# Reshaping a minibinder against adenosylcobinamide kinase / adenosylcobinamide-phosphate guanylyltransferase

The starting design is a 63-residue helical minibinder that rests its second and third helices against adenosylcobinamide kinase / adenosylcobinamide-phosphate guanylyltransferase from Bacillota. All structures and binding outcomes here are predictions, with no experimental measurements behind them.

Target sequence: MVLIIGGAFQGKLDYAKAEYGLQEKDVFHCDGGSMALDFDKKIINNMQRFVLACVREDIDPRECIDEHADKLHDKIIICDDISQGVVPMDATEREWREMTGRCLVHLGQQADKVIRVFCGIPEVIKGE

Starting design: MSMRERIRAFAENLPGFPEDEAEQLRGYLPGLTEKKLKFALAAFESRAEELKEEGVEIPEILN

Co-folded model of the target and the binder:
């Protein structure tokens, strides 16, 4: 499993497509409205929105990740790091931000490789 | 203008670009490979296009 992280709009998806020779048809976009994941796609983009769906259903996303570990082991997971910046006023948004951070730690422990993208620039922070 | 010069111009002139990110980027810039420079340019061009769509004026030096 490859985990690609960084702030919003840092170029994570474009990097993933180019680096791994993948196209838009290989991408599943999490939209925050469902906890469902498409395991036929190589790239799972916007994983923070899967976390949002879990938070809205009062389900720990880390339990869902562990349940599907056999299907996630060969995926490229892209997630915004939303744990930084000004603390939101909304309680659901605070919980979402906290749980995304915990989920990133959990995914990072499972990942063979972790890449952070900053202003389009990839940096390998775990793995080869 | 070289890729490094263009990226530096983005970091210095793009409206709302955080100074702490600009400083960090300037530290990376000398050591970046051509491949990484291309990724950085693409990311900056995407940010600039989004700002244009929001009605923000983009300095001519970035064109």
């Amino acid at each position: 499993m490859v985990l690609i992280i960084g702030g919003a709009f840092q170029g994570k998806l474009d990097y993933a497509k180019a680096e791994y020779g993948l196209q838009e048809k290989d991408v599943f976009h999490c939209d925050g409205g469902s906890m469902a994941l498409d395991f036929d796609k190589k790239i799972i983009n916007n994983m923070q929105r899967f976390v949002l769906a879990c938070v809205r259903e009062d389900i720990d996303p880390r339990e869902c990740i562990d349940e599907h570990a056999d299907k996630l082991h060969d995926k490229i997971i892209i997630c915004d790091d939303i744990s930084q910046g000004v603390v939101p006023m909304d309680a659901t948004e605070r919980e979402w931000r906290e749980m995304t951070g915990r989920c990133l730690v959990h995914l990072g422990q499972q990942a063979d490789k972790v890449i952070r993208v900053f202003c389009g620039i990839p940096e390998v922070i775990k793995g080869e | 203008m070289s890729m490094r010069e263009r990226i530096r111009a983005f970091a210095e002139n793009l409206p709302g670009f955080p100074e702490d990110e600009a400083e960090q980027l300037r530290g990376y810039l000398p050591g970046l490979t051509e491949k990484k420079l291309k990724f950085a340019l693409a990311a900056f061009e995407s940010r600039a296009e989004e700002l244009k769509e929001e009605g923000v004026e983009i300095p001519e030096i970035l064109n």

On binder helix 2, Glu21, Gln24 and Tyr28 gather around Phe118, a strand residue of the target. From the binder's loops, Phe17 meets target Cys119 and Leu32 meets target Ile121. On helix 3, Lys35 forms a salt bridge with target Glu19, Lys36 lies against target Pro122, and Ala40 touches target Ile121. Phe39, on the same helix, sits among target Tyr15, Ala18 and Pro122.

Each round mutates the best binder so far, called the reference, and is judged against it.

## Round 1: Tyr28 to Arg and Lys36 to Ile

With Tyr28 to Arg and Lys36 to Ile, the predicted result is a large loss of binding relative to the starting design. The variant cannot be placed reliably on the target, so its contacts are unknown. Arginine replaces an aromatic neighbour of target Phe118 with a charge, and isoleucine puts a branched side chain beside target Pro122. Either could be responsible, and neither is kept.

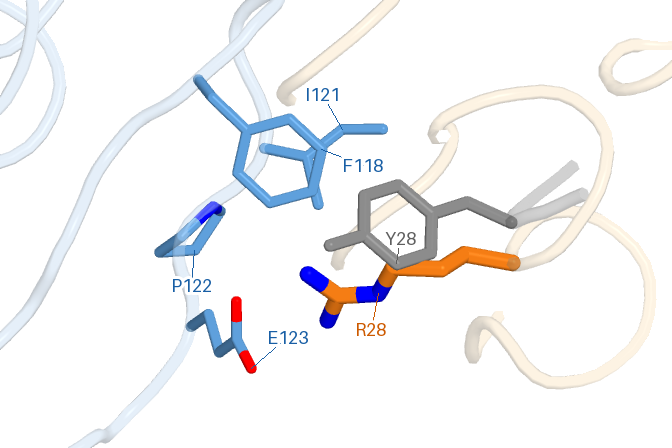
Tyr28 to Arg near target Phe118 and Ile121, with the old side chain in gray, the new one in orange and target residues in blue. Here and below, any dashes link polar atoms that lie close in one sampled model; some don't hold up in repeat predictions, and the text doesn't count them.

## Round 2: Lys36 to Leu and Arg47 to Tyr

Predicted binding after Lys36 to Leu and Arg47 to Tyr is much weaker. In the reference, Lys36 rests on target Pro122 and Arg47 only grazes target Phe9; the variant has no dependable bound structure. Both variants so far replace Lys36, which casts suspicion on that change without isolating it.

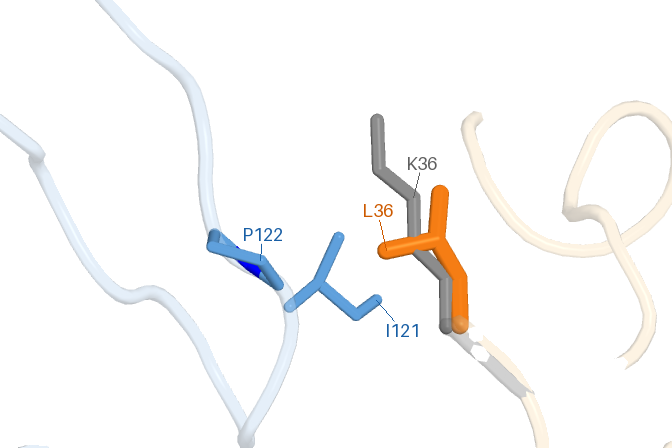
Lys36 to Leu beside target Ile121 and Pro122.

## Round 3: Glu21 to Asp and Phe39 to Tyr

Modelled binding with Glu21 to Asp and Phe39 to Tyr improves. The shorter Asp21 stays against target Phe118 and adds a hydrogen bond to target Gln10. Tyr39 keeps a ring on target Tyr15 and Pro122, gives up target Ala18, and hydrogen-bonds to target Glu19. Farther along helix 3, Ser46 gains a hydrogen bond to target Asp14, and Arg47 settles against target Phe9.

Better-matched polar groups may explain the gain, although this round cannot divide the credit. Both mutations enter the reference.

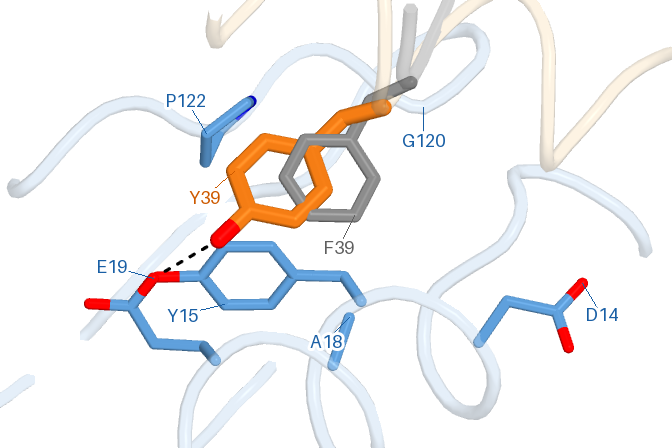
Phe39 to Tyr among target Tyr15, Ala18, Glu19 and Pro122.

## Round 4: Asp21 to Tyr

For the Asp21 to Tyr variant, the computed result is a loss of binding. Tyrosine lies against target Gln10 and Phe118 but lacks the hydrogen bond that aspartate makes to that glutamine. A larger surface seems a poor substitute for a small, charged acceptor, and Asp21 stays.

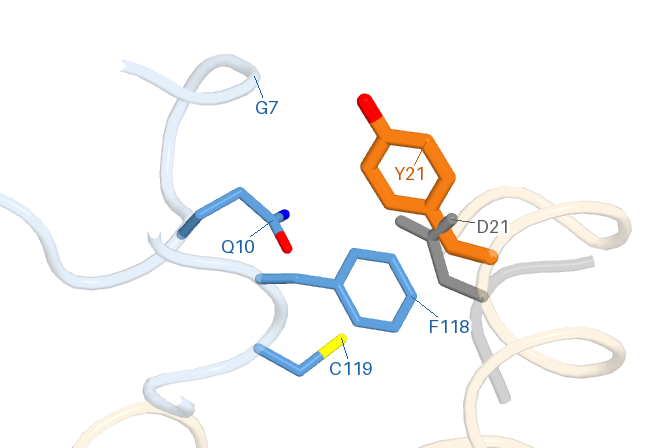
Asp21 to Tyr near target Gln10, Phe118 and Cys119.

## Round 5: Leu32 to Met and Lys36 to Tyr

Binding after Leu32 to Met and Lys36 to Tyr is predicted to be far weaker. In the reference, Leu32 leans on target Ile121, while Lys36 now only brushes target Ile121 and Pro122. No trustworthy placement emerges for the variant, so the contacts cannot tell us whether the flexible methionine or the bulky ring is at fault.

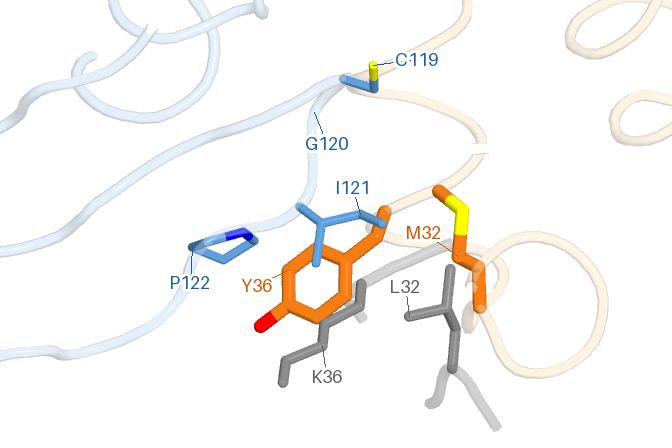
Leu32 to Met and Lys36 to Tyr beside target Ile121 and Pro122.

## Round 6: Asp21 to Leu

Expected binding with Asp21 to Leu worsens sharply, and the binder's position becomes uncertain. Leucine roughly resembles aspartate in shape, but its side chain has no charge and cannot hydrogen-bond to target Gln10. Polarity appears to matter here, even next to the hydrophobic ring of target Phe118.

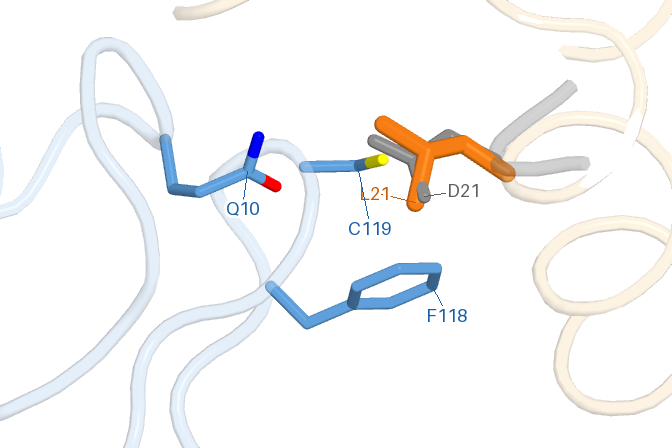
Asp21 to Leu near target Gln10, Phe118 and Cys119.

## Round 7: Tyr28 to Met and Ala40 to Asn

Combining Tyr28 to Met with Ala40 to Asn gives a predicted loss relative to the reference. Met28 preserves the contact with target Phe118. Asn40 remains on target Ile121 and adds a hydrogen bond to the backbone of target Cys119. Leu25 also reaches target Phe118, and Lys36 reaches target Ile121.

However, target Glu19 loses both its salt bridge with Lys35 and its hydrogen bond with Tyr39, which also leaves target Tyr15. The larger residue at position 40 may shift helix 3, gaining one bond at the expense of others. The pair is dropped.

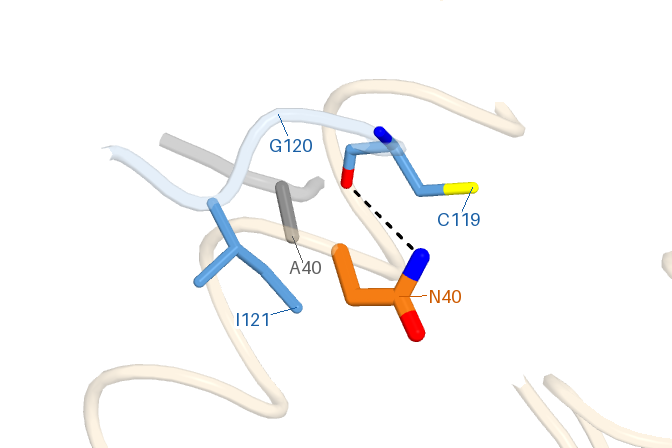
Ala40 to Asn beside target Cys119, Gly120 and Ile121.

## Round 8: Tyr39 to Val

Computed binding after Tyr39 to Val is much weaker, with no reliable bound arrangement. Valine is probably too short to span target Tyr15 and Pro122 as the ring does, and it has no hydroxyl for target Glu19. Its branching near the backbone also tends to suit helices poorly.

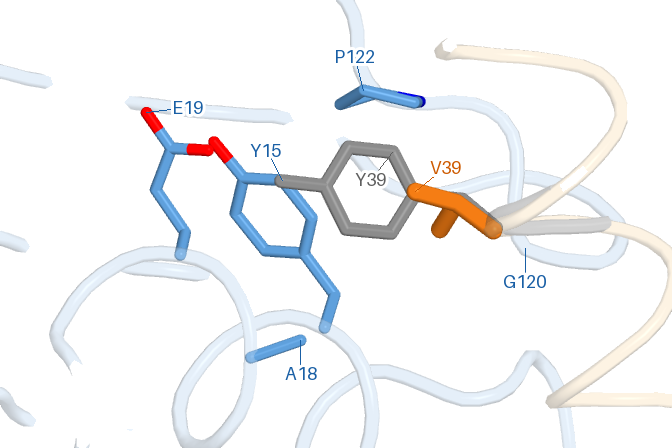
Tyr39 to Val, laid onto the reference pose, near target Tyr15, Glu19 and Pro122.

## Round 9: Gln24 to Ala and Ala43 to Lys

With Gln24 to Ala and Ala43 to Lys, predicted binding worsens greatly, and no convincing complex results. Shortening Gln24 removes atoms that can lie against target Phe118. Ala43 sits just within reach of target Gln10, Gly11, Cys119 and Gly120, where a long, charged lysine may not fit. Crowding is plausible, but the two mutations are not separated.

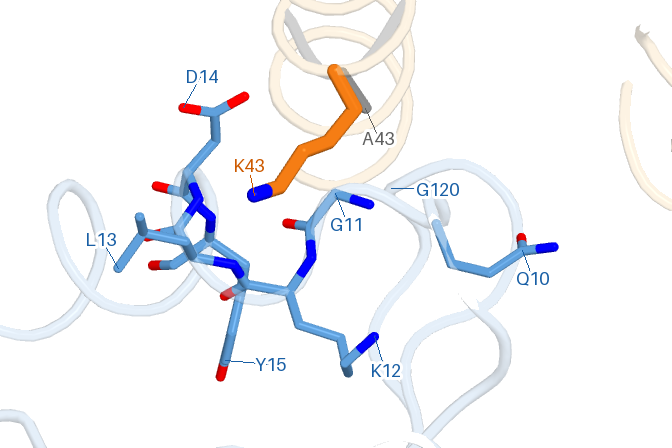
Ala43 to Lys, laid onto the reference pose, near target Gln10, Gly11 and Gly120.

## Round 10: Ala42 to Met

The Ala42 to Met variant shows a gain in modelled binding. Alanine has no consistent contact with the target, whereas methionine reaches Asp14 and Ala18 on the target's helix. Its flexible, helix-friendly side chain likely helps by covering surface that was unused. Met42 joins the reference.

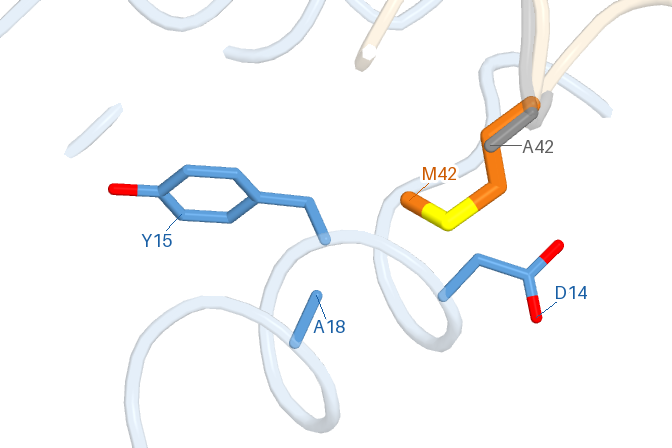
Ala42 to Met beside target Asp14, Tyr15 and Ala18.

## Round 11: Leu32 to Met

Binding after Leu32 to Met alone is expected to be far weaker. Methionine still touches target Ile121, and Lys36 gains a contact there too, so the contacts do not explain the loss. Leucine's branched shape may hold the binder's loop better. This mutation could also have been enough to cause the loss in round 5.

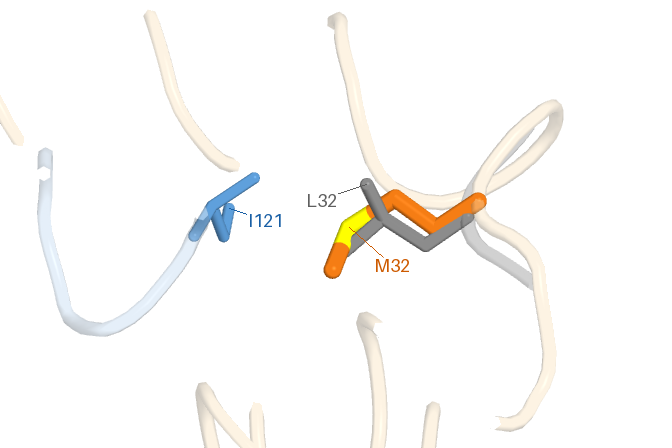
Leu32 to Met against target Ile121.

## Round 12: Asp21 to Leu alongside Met42

Predicted binding with Asp21 to Leu, now in the design carrying Met42, again worsens greatly. Both side chains touch target Phe118, and in this reference Asp21 shows no hydrogen bond to target Gln10. That bond therefore cannot fully explain the preference for aspartate, whose charge or compatibility with water may also count.

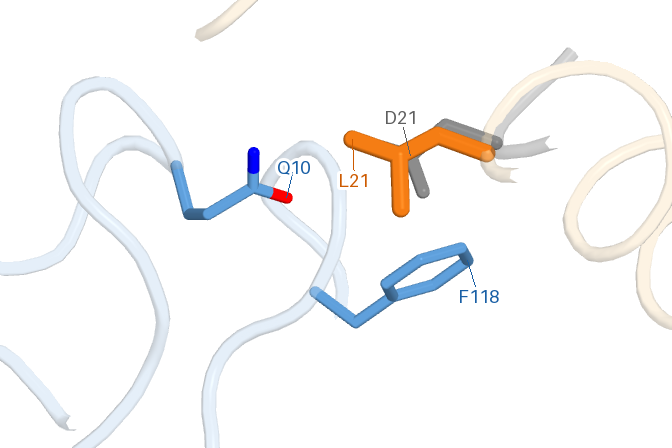
Asp21 to Leu beside target Gln10 and Phe118.

## Round 13: Met42 to His and Ala43 to Met

For Met42 to His with Ala43 to Met, the computed outcome is a large loss of binding. His42 hydrogen-bonds to target Asp14 but no longer reaches target Ala18, while Met43 presses on target Cys119 and Gly120. Meanwhile, Phe44 loses its contact with target Cys119, and Ser46 its hydrogen bond to target Asp14. The new side chains may be displacing useful neighbours, though neither can be blamed alone.

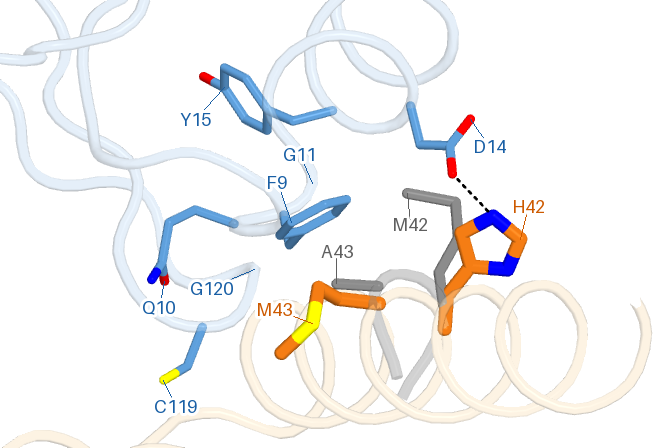
Met42 to His and Ala43 to Met near target Asp14, Cys119 and Gly120.

## Round 14: Gln24 to Arg

Modelled binding after Gln24 to Arg is about the same. Both residues lie against target Phe118, probably through the methylene groups they share, and the added charge brings no evident benefit. The reference keeps Gln24.

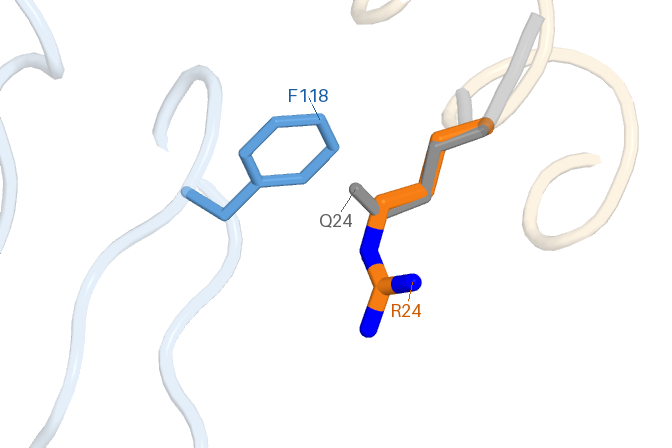
Gln24 to Arg beside target Phe118.

## Round 15: Tyr39 to Gly

Binding with Tyr39 to Gly is predicted to worsen severely. Contacts with target Tyr15, Glu19 and Pro122 vanish, leaving only a faint touch on target Gly120. Met42 also comes away from target Asp14 and Ala18, which suggests that the ring helps seat this stretch of helix 3. New contacts from Leu25 to target Phe118 and from Lys36 to target Ile121 do not compensate.

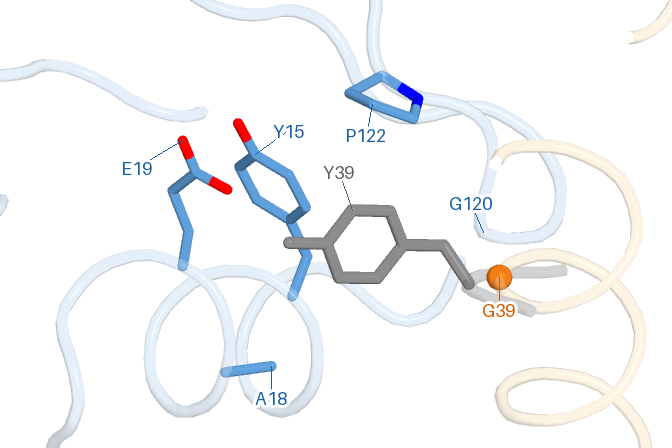
Tyr39 to Gly among target Tyr15, Glu19, Gly120 and Pro122.

## Round 16: Phe17 to His and Tyr28 to Met

The variant with Phe17 to His and Tyr28 to Met yields a predicted gain over the reference. His17 makes lighter contact with target Cys119 than phenylalanine does. Met28 keeps target Phe118 and extends to target Ile121, which Lys36 now also engages.

A flexible chain bridging these hydrophobic residues is an attractive explanation, but His17 may contribute. Since Met28 is acceptable here, Asn40 becomes the likelier cause of the loss in round 7. His17 and Met28 are both carried forward.

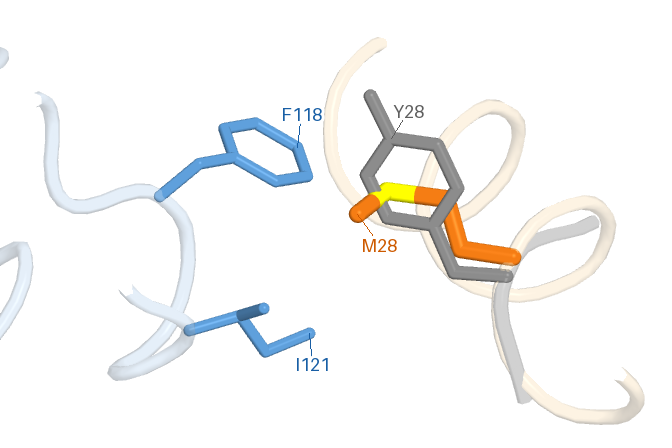
Tyr28 to Met beside target Phe118 and Ile121.

## Round 17: Lys36 to Gln and Tyr39 to Phe

Computed binding after Lys36 to Gln and Tyr39 to Phe is much weaker. Gln36 still meets target Ile121, and Phe39 still rests on target Tyr15 and Pro122. The variant lacks both the hydrogen bond from position 39 to target Glu19 and the positive charge at position 36, and this round alone cannot say which matters.

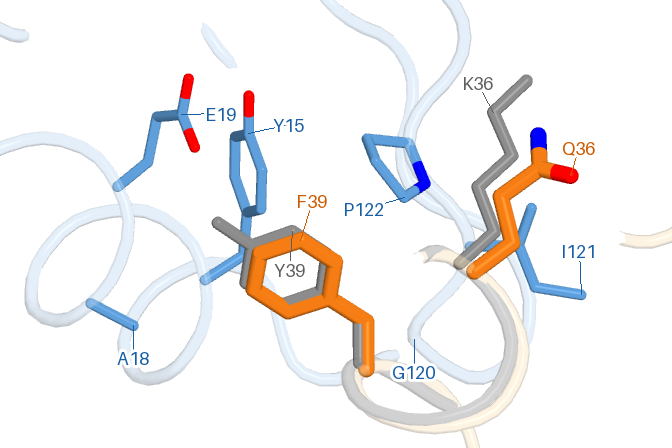
Lys36 to Gln and Tyr39 to Phe near target Tyr15, Glu19, Ile121 and Pro122.

## Round 18: Gln24 to Glu

Expected binding with Gln24 to Glu holds, as does the contact with target Phe118. Neutral, positive and negative side chains have now fared similarly here, suggesting that charge matters little at this position. Gln24 remains.

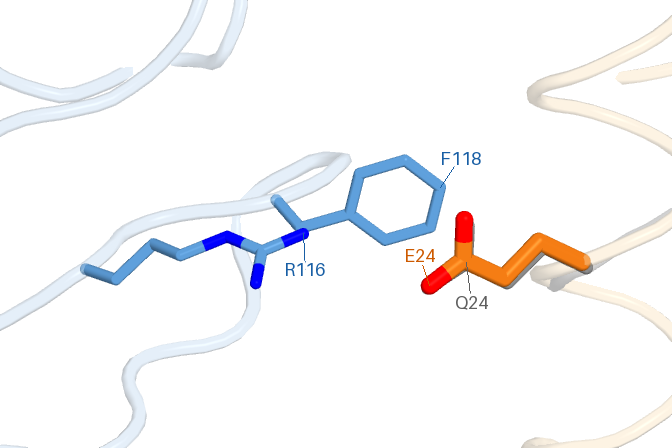
Gln24 to Glu near target Arg116 and Phe118.

## Round 19: Tyr39 to Phe

For Tyr39 to Phe alone, the prediction is approximate parity with the reference, which keeps Tyr39. The ring stays on target Tyr15 and Pro122, and losing the hydrogen bond to target Glu19 costs little, perhaps because water can replace it.

This points to Lys36 to Gln, alone or in combination, as the source of the loss in round 17. It also hints that Asp21 mattered more than Tyr39 in round 3, although the surrounding sequence has since changed.

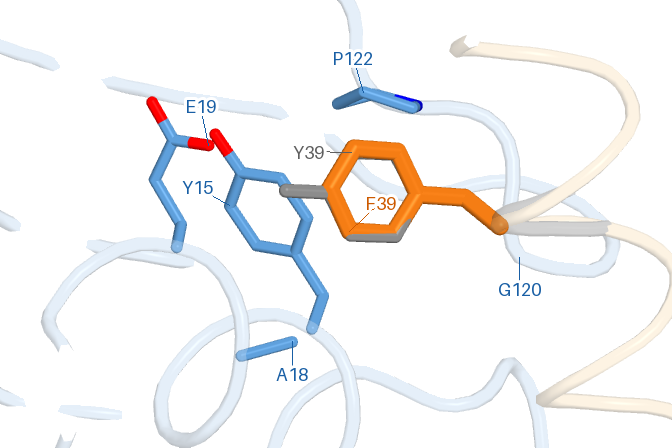
Tyr39 to Phe among target Tyr15, Glu19 and Pro122.

## The resulting design

The best design overall comes from round 16 and is predicted to bind far better than the start, with a confidently modelled interface. It carries Phe17 to His, Glu21 to Asp, Tyr28 to Met, Phe39 to Tyr and Ala42 to Met.

Final design: MSMRERIRAFAENLPGHPEDDAEQLRGMLPGLTEKKLKYALMAFESRAEELKEEGVEIPEILN

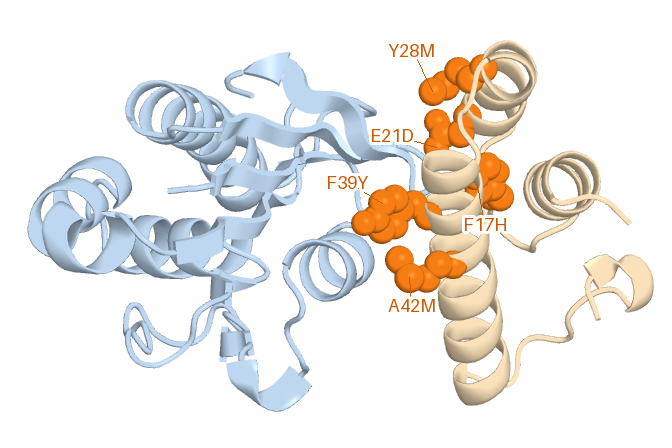
The whole final complex, with the target in pale blue, the binder in pale orange and side chains that differ from the start as orange spheres.

## What this target wants from a binder

Along the target's helix, the predictions favor an aromatic ring at binder position 39, lying between target Tyr15 and Pro122. Tyrosine and phenylalanine both serve, whereas valine and glycine do not. They also favor Met42 reaching target Asp14 and Ala18. Lys35 pairs with target Glu19 and Ser46 with target Asp14, although neither binder residue is tested by mutation.

Around target Phe118 and Ile121, the favored design presents hydrophobic Met28 and Leu32, with the leucine sensitive even to a methionine swap. Met28 earns its place only in company with His17. Position 21 does best with a short, acidic aspartate near target Gln10, and poorly with leucine or tyrosine. Position 24 accepts long polar side chains of either charge.

The predictions also favor keeping Lys36 and avoiding larger residues at Ala40 and Ala43, close to the target's loops, though that evidence comes from paired mutations. Throughout, they favor preserving the fit of helix 3 over adding a hydrogen bond that comes with lost contacts nearby.